The target is a transcriptional regulator from Stappiaceae, possibly one domain of the full protein.

Target sequence: MESESQLGLATVLSVCNGPSSLSRKLGGHPTPQAISQWNRVPAERVPEISNVTGVPRHVIRPDLYQVPSLAREQSSSSPQTSKNVGVDP

Starting nanobody, numbered sequentially from its first residue: QVQLVESGGGLVQAGGTLKLSCAASGSISSLVYMAWYRQAPGKQRELVASIFIYGKTNYADSVKGRFTISKDNAENTLYLRMNSLKPEDTAVYYCKAIRYADGPFVRYWGQGTQVTVSS

Folding the sequences together gives this model.
């Protein structure tokens, strides 16, 4: 079975049209060759890659980031607004 | 919405070759993953081979060296070339695809094609 993190990487590369395009959006570092070696997006790169691709962090690395609706506790939000952890829709 | 239609199954003698096809249609521009699974009677559905959009492939140990997965992007068709077939390869073979749809991944299955390998 393929992991959700492998799907996250595939999604990023699909949106960018490949490792070379992603490398350019990141300023040339890491190189396209380095990106091609990835099995998942490195944790430290997730925020920047999310910003330049528009792919949400929880899609890229679901093992590291919760789905925003779960993080916001939607059904009890009237009195229970957790800190600023969730992402607006 | 994605539709997957498998073809190419049938009866073949042990040692023989078959080529399965899975034609994908519909909202296919955002497919990120395709795969072949199989299910033999009394067994769980198992991964046979998979391919990610940017070329990484995986194979079950039982089929390595005998089966080859490939995808024709112009025709949006996934293939499984099966060489040196054995009776234990007898199963219904299913195509799977995964699409990124602006949020959750959406998974699609074909209806399956029967492969029967006689001794």
């Amino acid at each position: 079975m393929e992991s959700e993190s492998q799907l996250g990487l595939a999604t990023v590369l699909s949106v960018c049209n490949g490792p070379s395009s992603l490398s350019r959006k990141l300023g040339g570092h890491p190189t396209p060759q380095a990106i091609s070696q990835w099995n998942r997006v490195p944790a430290e790169r997730v925020p920047e890659i999310s910003n330049v691709t528009g792919v949400p962090r929880h899609v890229i690395r679901p093992d590291l980031y919760q789905v925003p609706s779960l993080a916001r506790e939607q059904s009890s939000s009237s009195p229970q607004t957790s800190k600023n952890v969730g992402v607006d829709p | 919405q994605v539709q997957l239609v498998e073809s190419g199954g049938g009866l073949v003698q042990a040692g023989g070759t078959l080529k399965l096809s899975c034609a994908a249609s519909g909202s296919i521009s955002s497919l990120v993953y395709m795969a072949w699974y199989r299910q033999a009677p009394g067994k769980q559905r198992e991964l046979v081979a998979s391919i990610f959009i940017y070329g990484k492939t995986n194979y079950a140990d039982s089929v390595k060296g005998r089966f080859t997965i490939s995808k024709d992007n112009a025709e949006n068709t996934l293939y499984l070339r099966m060489n040196s077939l054995k009776p234990e390869d007898t199963a219904v073979y299913y195509c799977k695809a995964i699409r990124y749809a602006d949020g959750p991944f959406v998974r699609y299955w074909g209806q399956g094609t029967q492969v029967t390998v006689s001794s």

Every structure and every effect on binding described here is a computer prediction; none has been measured.

## Variant 1: positions 50 and 52

Two replacements in CDR2 are made together: S to T at position 50 and F to K at position 52. The variant is less likely to bind, by the model. In the starting design, S50 hydrogen-bonds to the target's E2, while F52 lies against the target's E2, Q6, L7 and A10. Neither T50 nor K52 keeps a steady contact. A charged lysine is probably a poor substitute for an aromatic ring beside L7 and A10, although the pair does not separate its effect from that of T50. The starting design remains the working design.

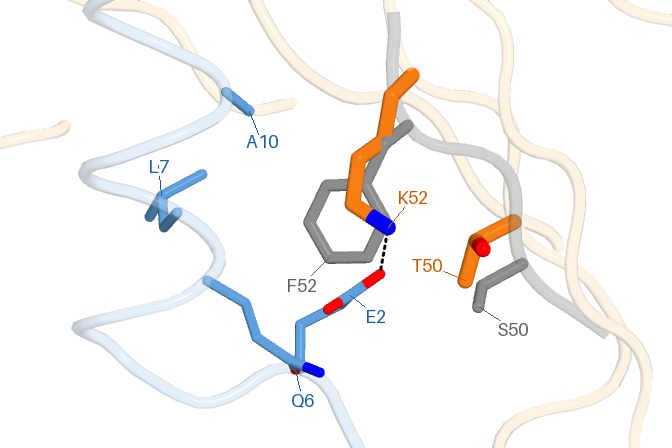
Close-up of F to K at position 52 and S to T at position 50, with the old side chains gray, the new ones orange and the target's E2, Q6, L7 and A10 blue. The close-ups each come from a single predicted structure, whose polar contacts are dashed; the discussion ignores those that don't recur across predictions.

## Variant 2: positions 33 and 105

The replacements are Y to K at position 33, in CDR1, and F to W at position 105, in CDR3. Together they are predicted to weaken binding. Y33 touches the target's E2 and L7, and K33 keeps only L7. F105 sits against L7, T11 and V59; W105 still reaches L7 and V59 and now hydrogen-bonds to T11, in a pose that shifts. The loss may reflect the aromatic ring missing at position 33, but the pair leaves this open. Neither replacement is carried forward.

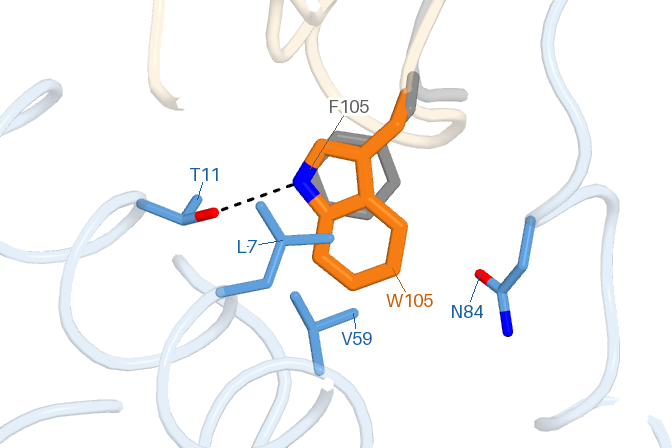
Close-up of F to W at position 105, with the old binder laid onto the new pose and the target's L7, T11, V59 and N84 shown.

## Variant 3: position 105

Here F to I at position 105 is tested alone. The model predicts a large loss of binding. F105 rests on the target's L7, T11 and V59, whereas the model cannot place I105 with confidence, so its contacts cannot be read. Isoleucine is hydrophobic too, which suggests that the aromatic ring itself matters here. F105 stays in the working design.

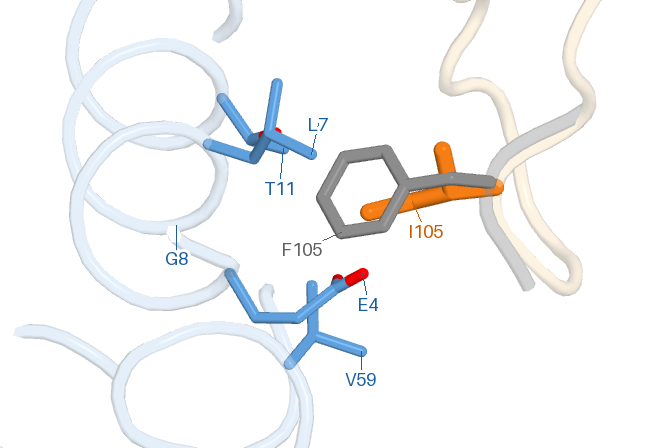
Close-up of F to I at position 105, with the variant laid onto the earlier design's pose and the target's E4, L7, G8, T11 and V59 shown.

## Variant 4: positions 54 and 105

This variant combines Y to T at position 54, in CDR2, with F to Y at position 105. It is predicted to strengthen binding, and both replacements enter the working design. Y54 contacts the target's L13 and G18 and hydrogen-bonds to the backbone of G18; T54 gives these up and rests on A10. Y105 keeps all three of the phenylalanine's neighbors, L7, T11 and V59, and adds a hydrogen bond to T11. The pose shifts, and the binder's K56 now lies against Q6. Tyrosine's mix of ring and polar hydroxyl plausibly suits this site, though the gain belongs to the pair.

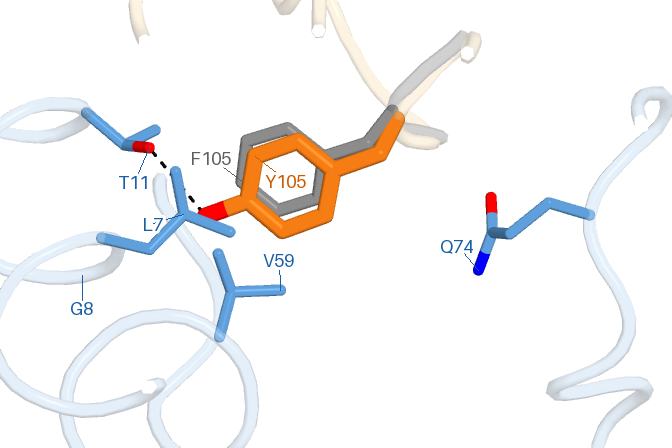
Close-up of F to Y at position 105, with the old binder laid onto the new pose and the target's L7, G8, T11, V59 and Q74 shown.

## Variant 5: positions 56 and 107

Both replacements remove a positive charge: K to T at position 56, in CDR2, and R to T at position 107, in CDR3. Together they are predicted to destabilize the complex severely. K56 lies along the target's Q6, where T56 makes only a faint contact. R107 has a marginal contact with Q80, and T107 has none that lasts. Such small changes do not account for so large a loss, and the working design is unchanged.

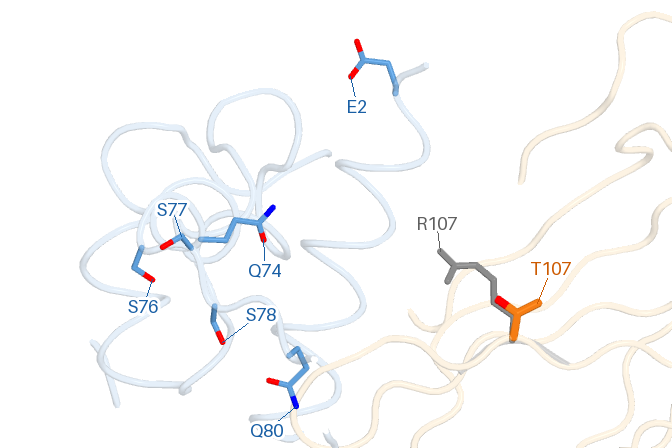
Close-up of R to T at position 107, with the target's E2, Q74, S76, S77, S78 and Q80 shown.

## Variant 6: positions 52 and 58

In CDR2, F to M at position 52 is paired with N to R at position 58. The variant is much less likely to bind, by the model. M52 holds the same target neighbors as F52 did: Q6, L7 and A10. The clearer change is at position 58, where N58 hydrogen-bonds to Q6 and R58 manages only a slight contact with E2. The pose also shifts, and K56 gains a hydrogen bond to N39. Losing the polar link to Q6 may contribute, but the two replacements are not separated. Both are dropped.

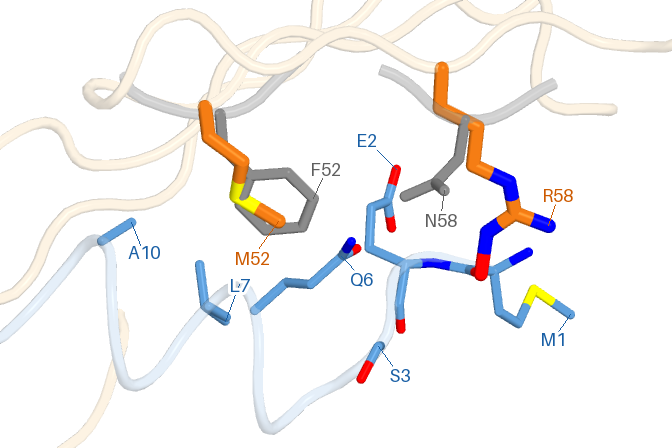
Close-up of F to M at position 52 and N to R at position 58, with the target's M1, E2, S3, Q6, L7 and A10 shown.

## Variant 7: positions 53 and 107

The replacements are I to W at position 53, in CDR2, and R to L at position 107, in CDR3. A large loss of binding is predicted. In the working design I53 sits on the target's A10 and R107 only grazes Q80. Neither new side chain is placed confidently, so the contacts offer no explanation and cannot show which replacement does the damage. I53 and R107 stay.

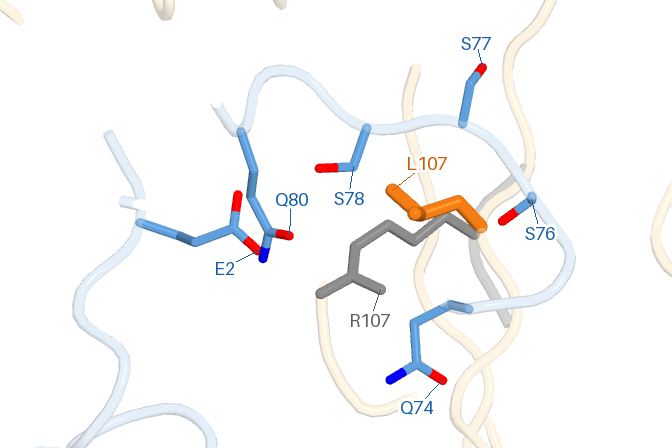
Close-up of R to L at position 107, with the variant laid onto the earlier design's pose and the target's E2, Q74, S76, S77, S78 and Q80 shown.

## Variant 8: position 104

A single CDR3 replacement, P to G at position 104, leaves predicted binding essentially unchanged. Neither P104 nor G104 has a steady contact with the target, which fits the neutral result. The pose still shifts: K56 trades its contact with Q6 for a hydrogen bond to N39, and Y105 gains a hydrogen bond to the backbone of L7. With no predicted advantage, the glycine is not adopted.

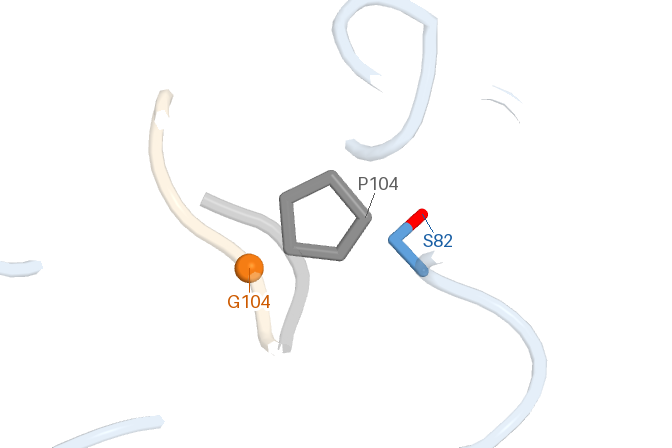
Close-up of P to G at position 104, with the old binder laid onto the new pose and the target's S82 shown.

## Variant 9: positions 96 and 98

Two CDR3 residues change: K to N at position 96 and I to L at position 98. The result is a predicted loss. L98 actually rests more firmly on the target's L7 than I98, which just reaches it. Neither K96 nor N96 has a steady contact. Elsewhere, K56 again exchanges Q6 for a hydrogen bond to N39. These contacts do not explain the outcome, and the working design keeps K96 and I98.

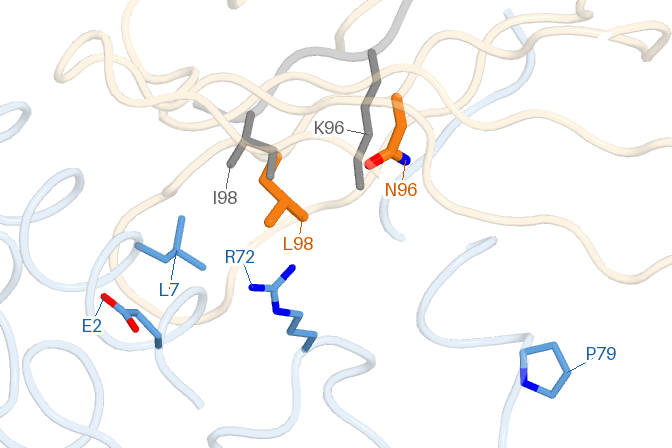
Close-up of I to L at position 98 and K to N at position 96, with the target's E2, L7, R72 and P79 shown.

## Variant 10: positions 100 and 104

Y to L at position 100 joins P to G at position 104, both in CDR3. This pair is predicted to weaken binding. Y100 lies against the target's T11 and V15; L100 moves to V59 instead. As the pose shifts, Y105 gains hydrogen bonds to the backbones of G8 and V59 but loses its packing on T11, K56 leaves Q6, and R107 forms a salt bridge with E4. Because G104 alone is neutral, the loss probably stems from replacing the aromatic Y100. Neither change is kept.

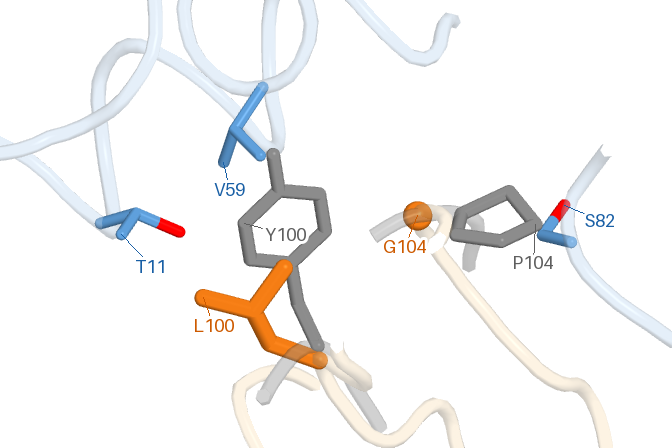
Close-up of Y to L at position 100 and P to G at position 104, with the old binder laid onto the new pose and the target's T11, V59 and S82 shown.

## Variant 11: position 53

I to Y at position 53, in CDR2, is made alone. It brings a predicted gain, and Y53 joins the working design. I53 touches only the target's A10, while Y53 covers A10, L13 and S14. The larger aromatic side chain likely helps by spanning more of this surface. The pose shifts as well, with K56 leaving Q6 and hydrogen-bonding to N39.

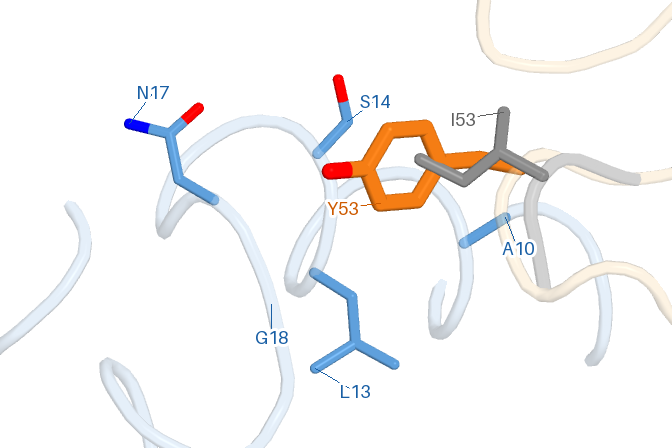
Close-up of I to Y at position 53, with the target's A10, L13, S14, N17 and G18 shown.

## Variant 12: position 105

The single replacement is Y to T at position 105. It is predicted to destabilize the complex strongly. Y105 packs against the target's L7, T11 and V59 and hydrogen-bonds to T11; T105 has no reliably modelled position. Threonine keeps a hydroxyl but lacks the ring, so polarity alone is apparently not enough here. Y105 remains.

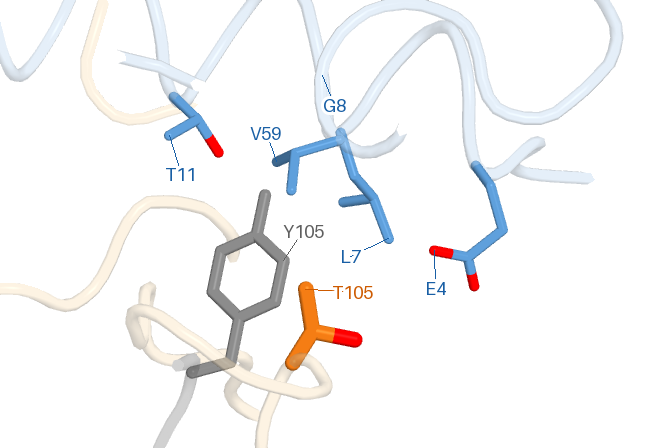
Close-up of Y to T at position 105, with the target's E4, L7, G8, T11 and V59 shown.

## Variant 13: positions 54 and 56

In CDR2, T to N at position 54 is combined with K to S at position 56. The pair is more likely to bind, by the model, and both replacements are carried forward. T54 lies on the target's L9 and A10, whereas N54 turns to L13. K56 gives up a hydrogen bond to N39, and S56 makes only slight contact with Q6. The listed contacts do not explain the improvement; the accompanying shift in pose may matter, and neither replacement can claim the credit.

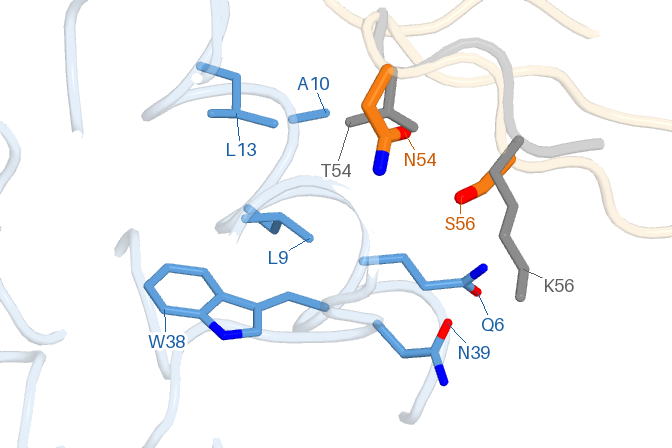
Close-up of T to N at position 54 and K to S at position 56, with the target's Q6, L9, A10, L13, W38 and N39 shown.

## Variant 14: position 32

V to Y at position 32, in CDR1, is tested alone. Binding is predicted to weaken greatly. V32 nestles against the target's L7 and T11, but the model gives no dependable placement for Y32. Tyrosine is much larger than valine, so crowding is a plausible cause. The valine stays.

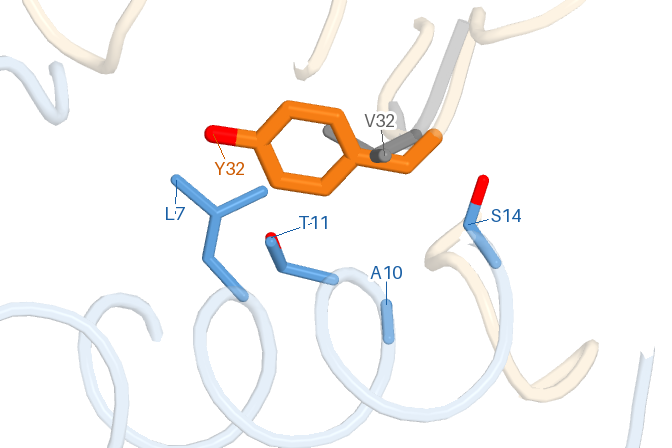
Close-up of V to Y at position 32, with the variant laid onto the earlier design's pose and the target's L7, A10, T11 and S14 shown.

## Variant 15: positions 52 and 53

Two neighboring CDR2 aromatics are replaced: F to R at position 52 and Y to N at position 53. A severe loss of binding is predicted. F52 contacts the target's S3, Q6, L7 and A10, and Y53 covers A10, L13 and S14. Neither new side chain has a trustworthy pose. Swapping two aromatic rings for a charged and a polar side chain probably suits this largely hydrophobic patch badly, though the shares are unknown. The working design keeps both aromatics.

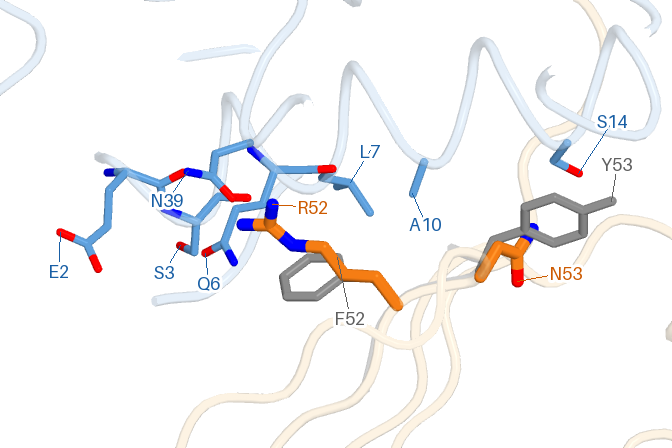
Close-up of F to R at position 52 and Y to N at position 53, with the variant laid onto the earlier design's pose and the target's E2, S3, Q6, L7, A10, S14 and N39 shown.

## Variant 16: positions 53 and 58

The last pair, also in CDR2, is Y to H at position 53 and N to R at position 58. It is much less likely to bind, by the model. H53 keeps the target's L13 and S14 but loses A10. N58 hydrogen-bonds to Q6, while R58 hydrogen-bonds to the backbone of M1 instead. The smaller, more polar ring at position 53 may cover the surface less well, but the pair cannot settle this. Neither replacement is retained.

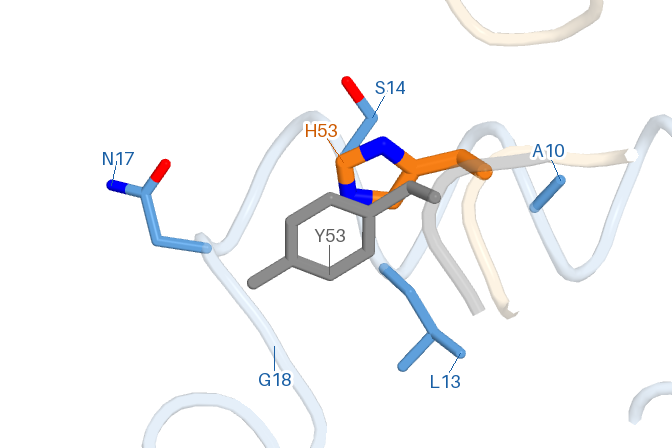
Close-up of Y to H at position 53, with the target's A10, L13, S14, N17 and G18 shown.

## Final design

The best design is the one reached at variant 13. It carries I to Y at position 53, Y to N at position 54, K to S at position 56 and F to Y at position 105, and its predicted gain over the starting design is large.

Final nanobody: QVQLVESGGGLVQAGGTLKLSCAASGSISSLVYMAWYRQAPGKQRELVASIFYNGSTNYADSVKGRFTISKDNAENTLYLRMNSLKPEDTAVYYCKAIRYADGPYVRYWGQGTQVTVSS

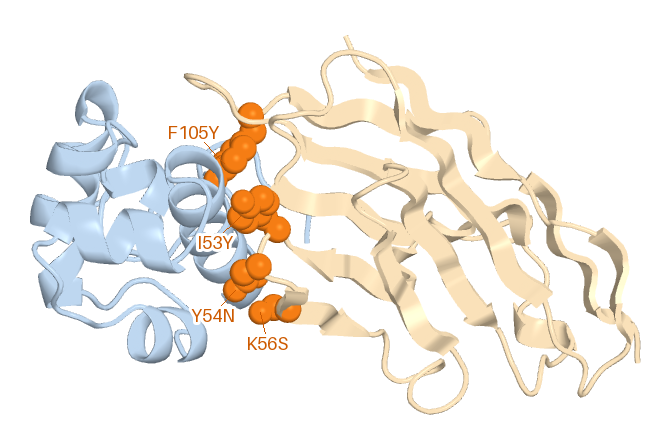
The whole final complex, with the target pale blue, the binder pale orange and the side chains that differ from the start shown as orange spheres.

## What this target wants from a binder

The predictions favor aromatic side chains facing the target's hydrophobic helical surface. Position 105 is the clearest case: tyrosine sits among L7, T11, V59, G86 and V87 and hydrogen-bonds to T11, while isoleucine and threonine, each tested alone, are predicted to cost much binding. Tyrosine at position 53 is favored over isoleucine for its reach across A10, L13 and S14. Tyrosine at position 100, against T11, V15, V55 and V59, also appears preferable to leucine.

F52 is best left in place, since lysine, methionine and arginine all appear in losing pairs, though never alone. At position 32 a small hydrophobic valine is favored over tyrosine, so more aromatic bulk is not always better.

Polar contacts work around this core. N58 hydrogen-bonds to Q6, and both pairs that put arginine there are predicted to lose heavily. K96 forms a salt bridge with D88, and R107 contacts G86 and D88; keeping these positive charges is the cautious choice, although their replacements were never isolated. Asparagine at position 54 and serine at position 56 are favored as a pair, for reasons the contacts leave unclear. Position 104 looks tolerant, as proline and glycine are predicted to perform alike.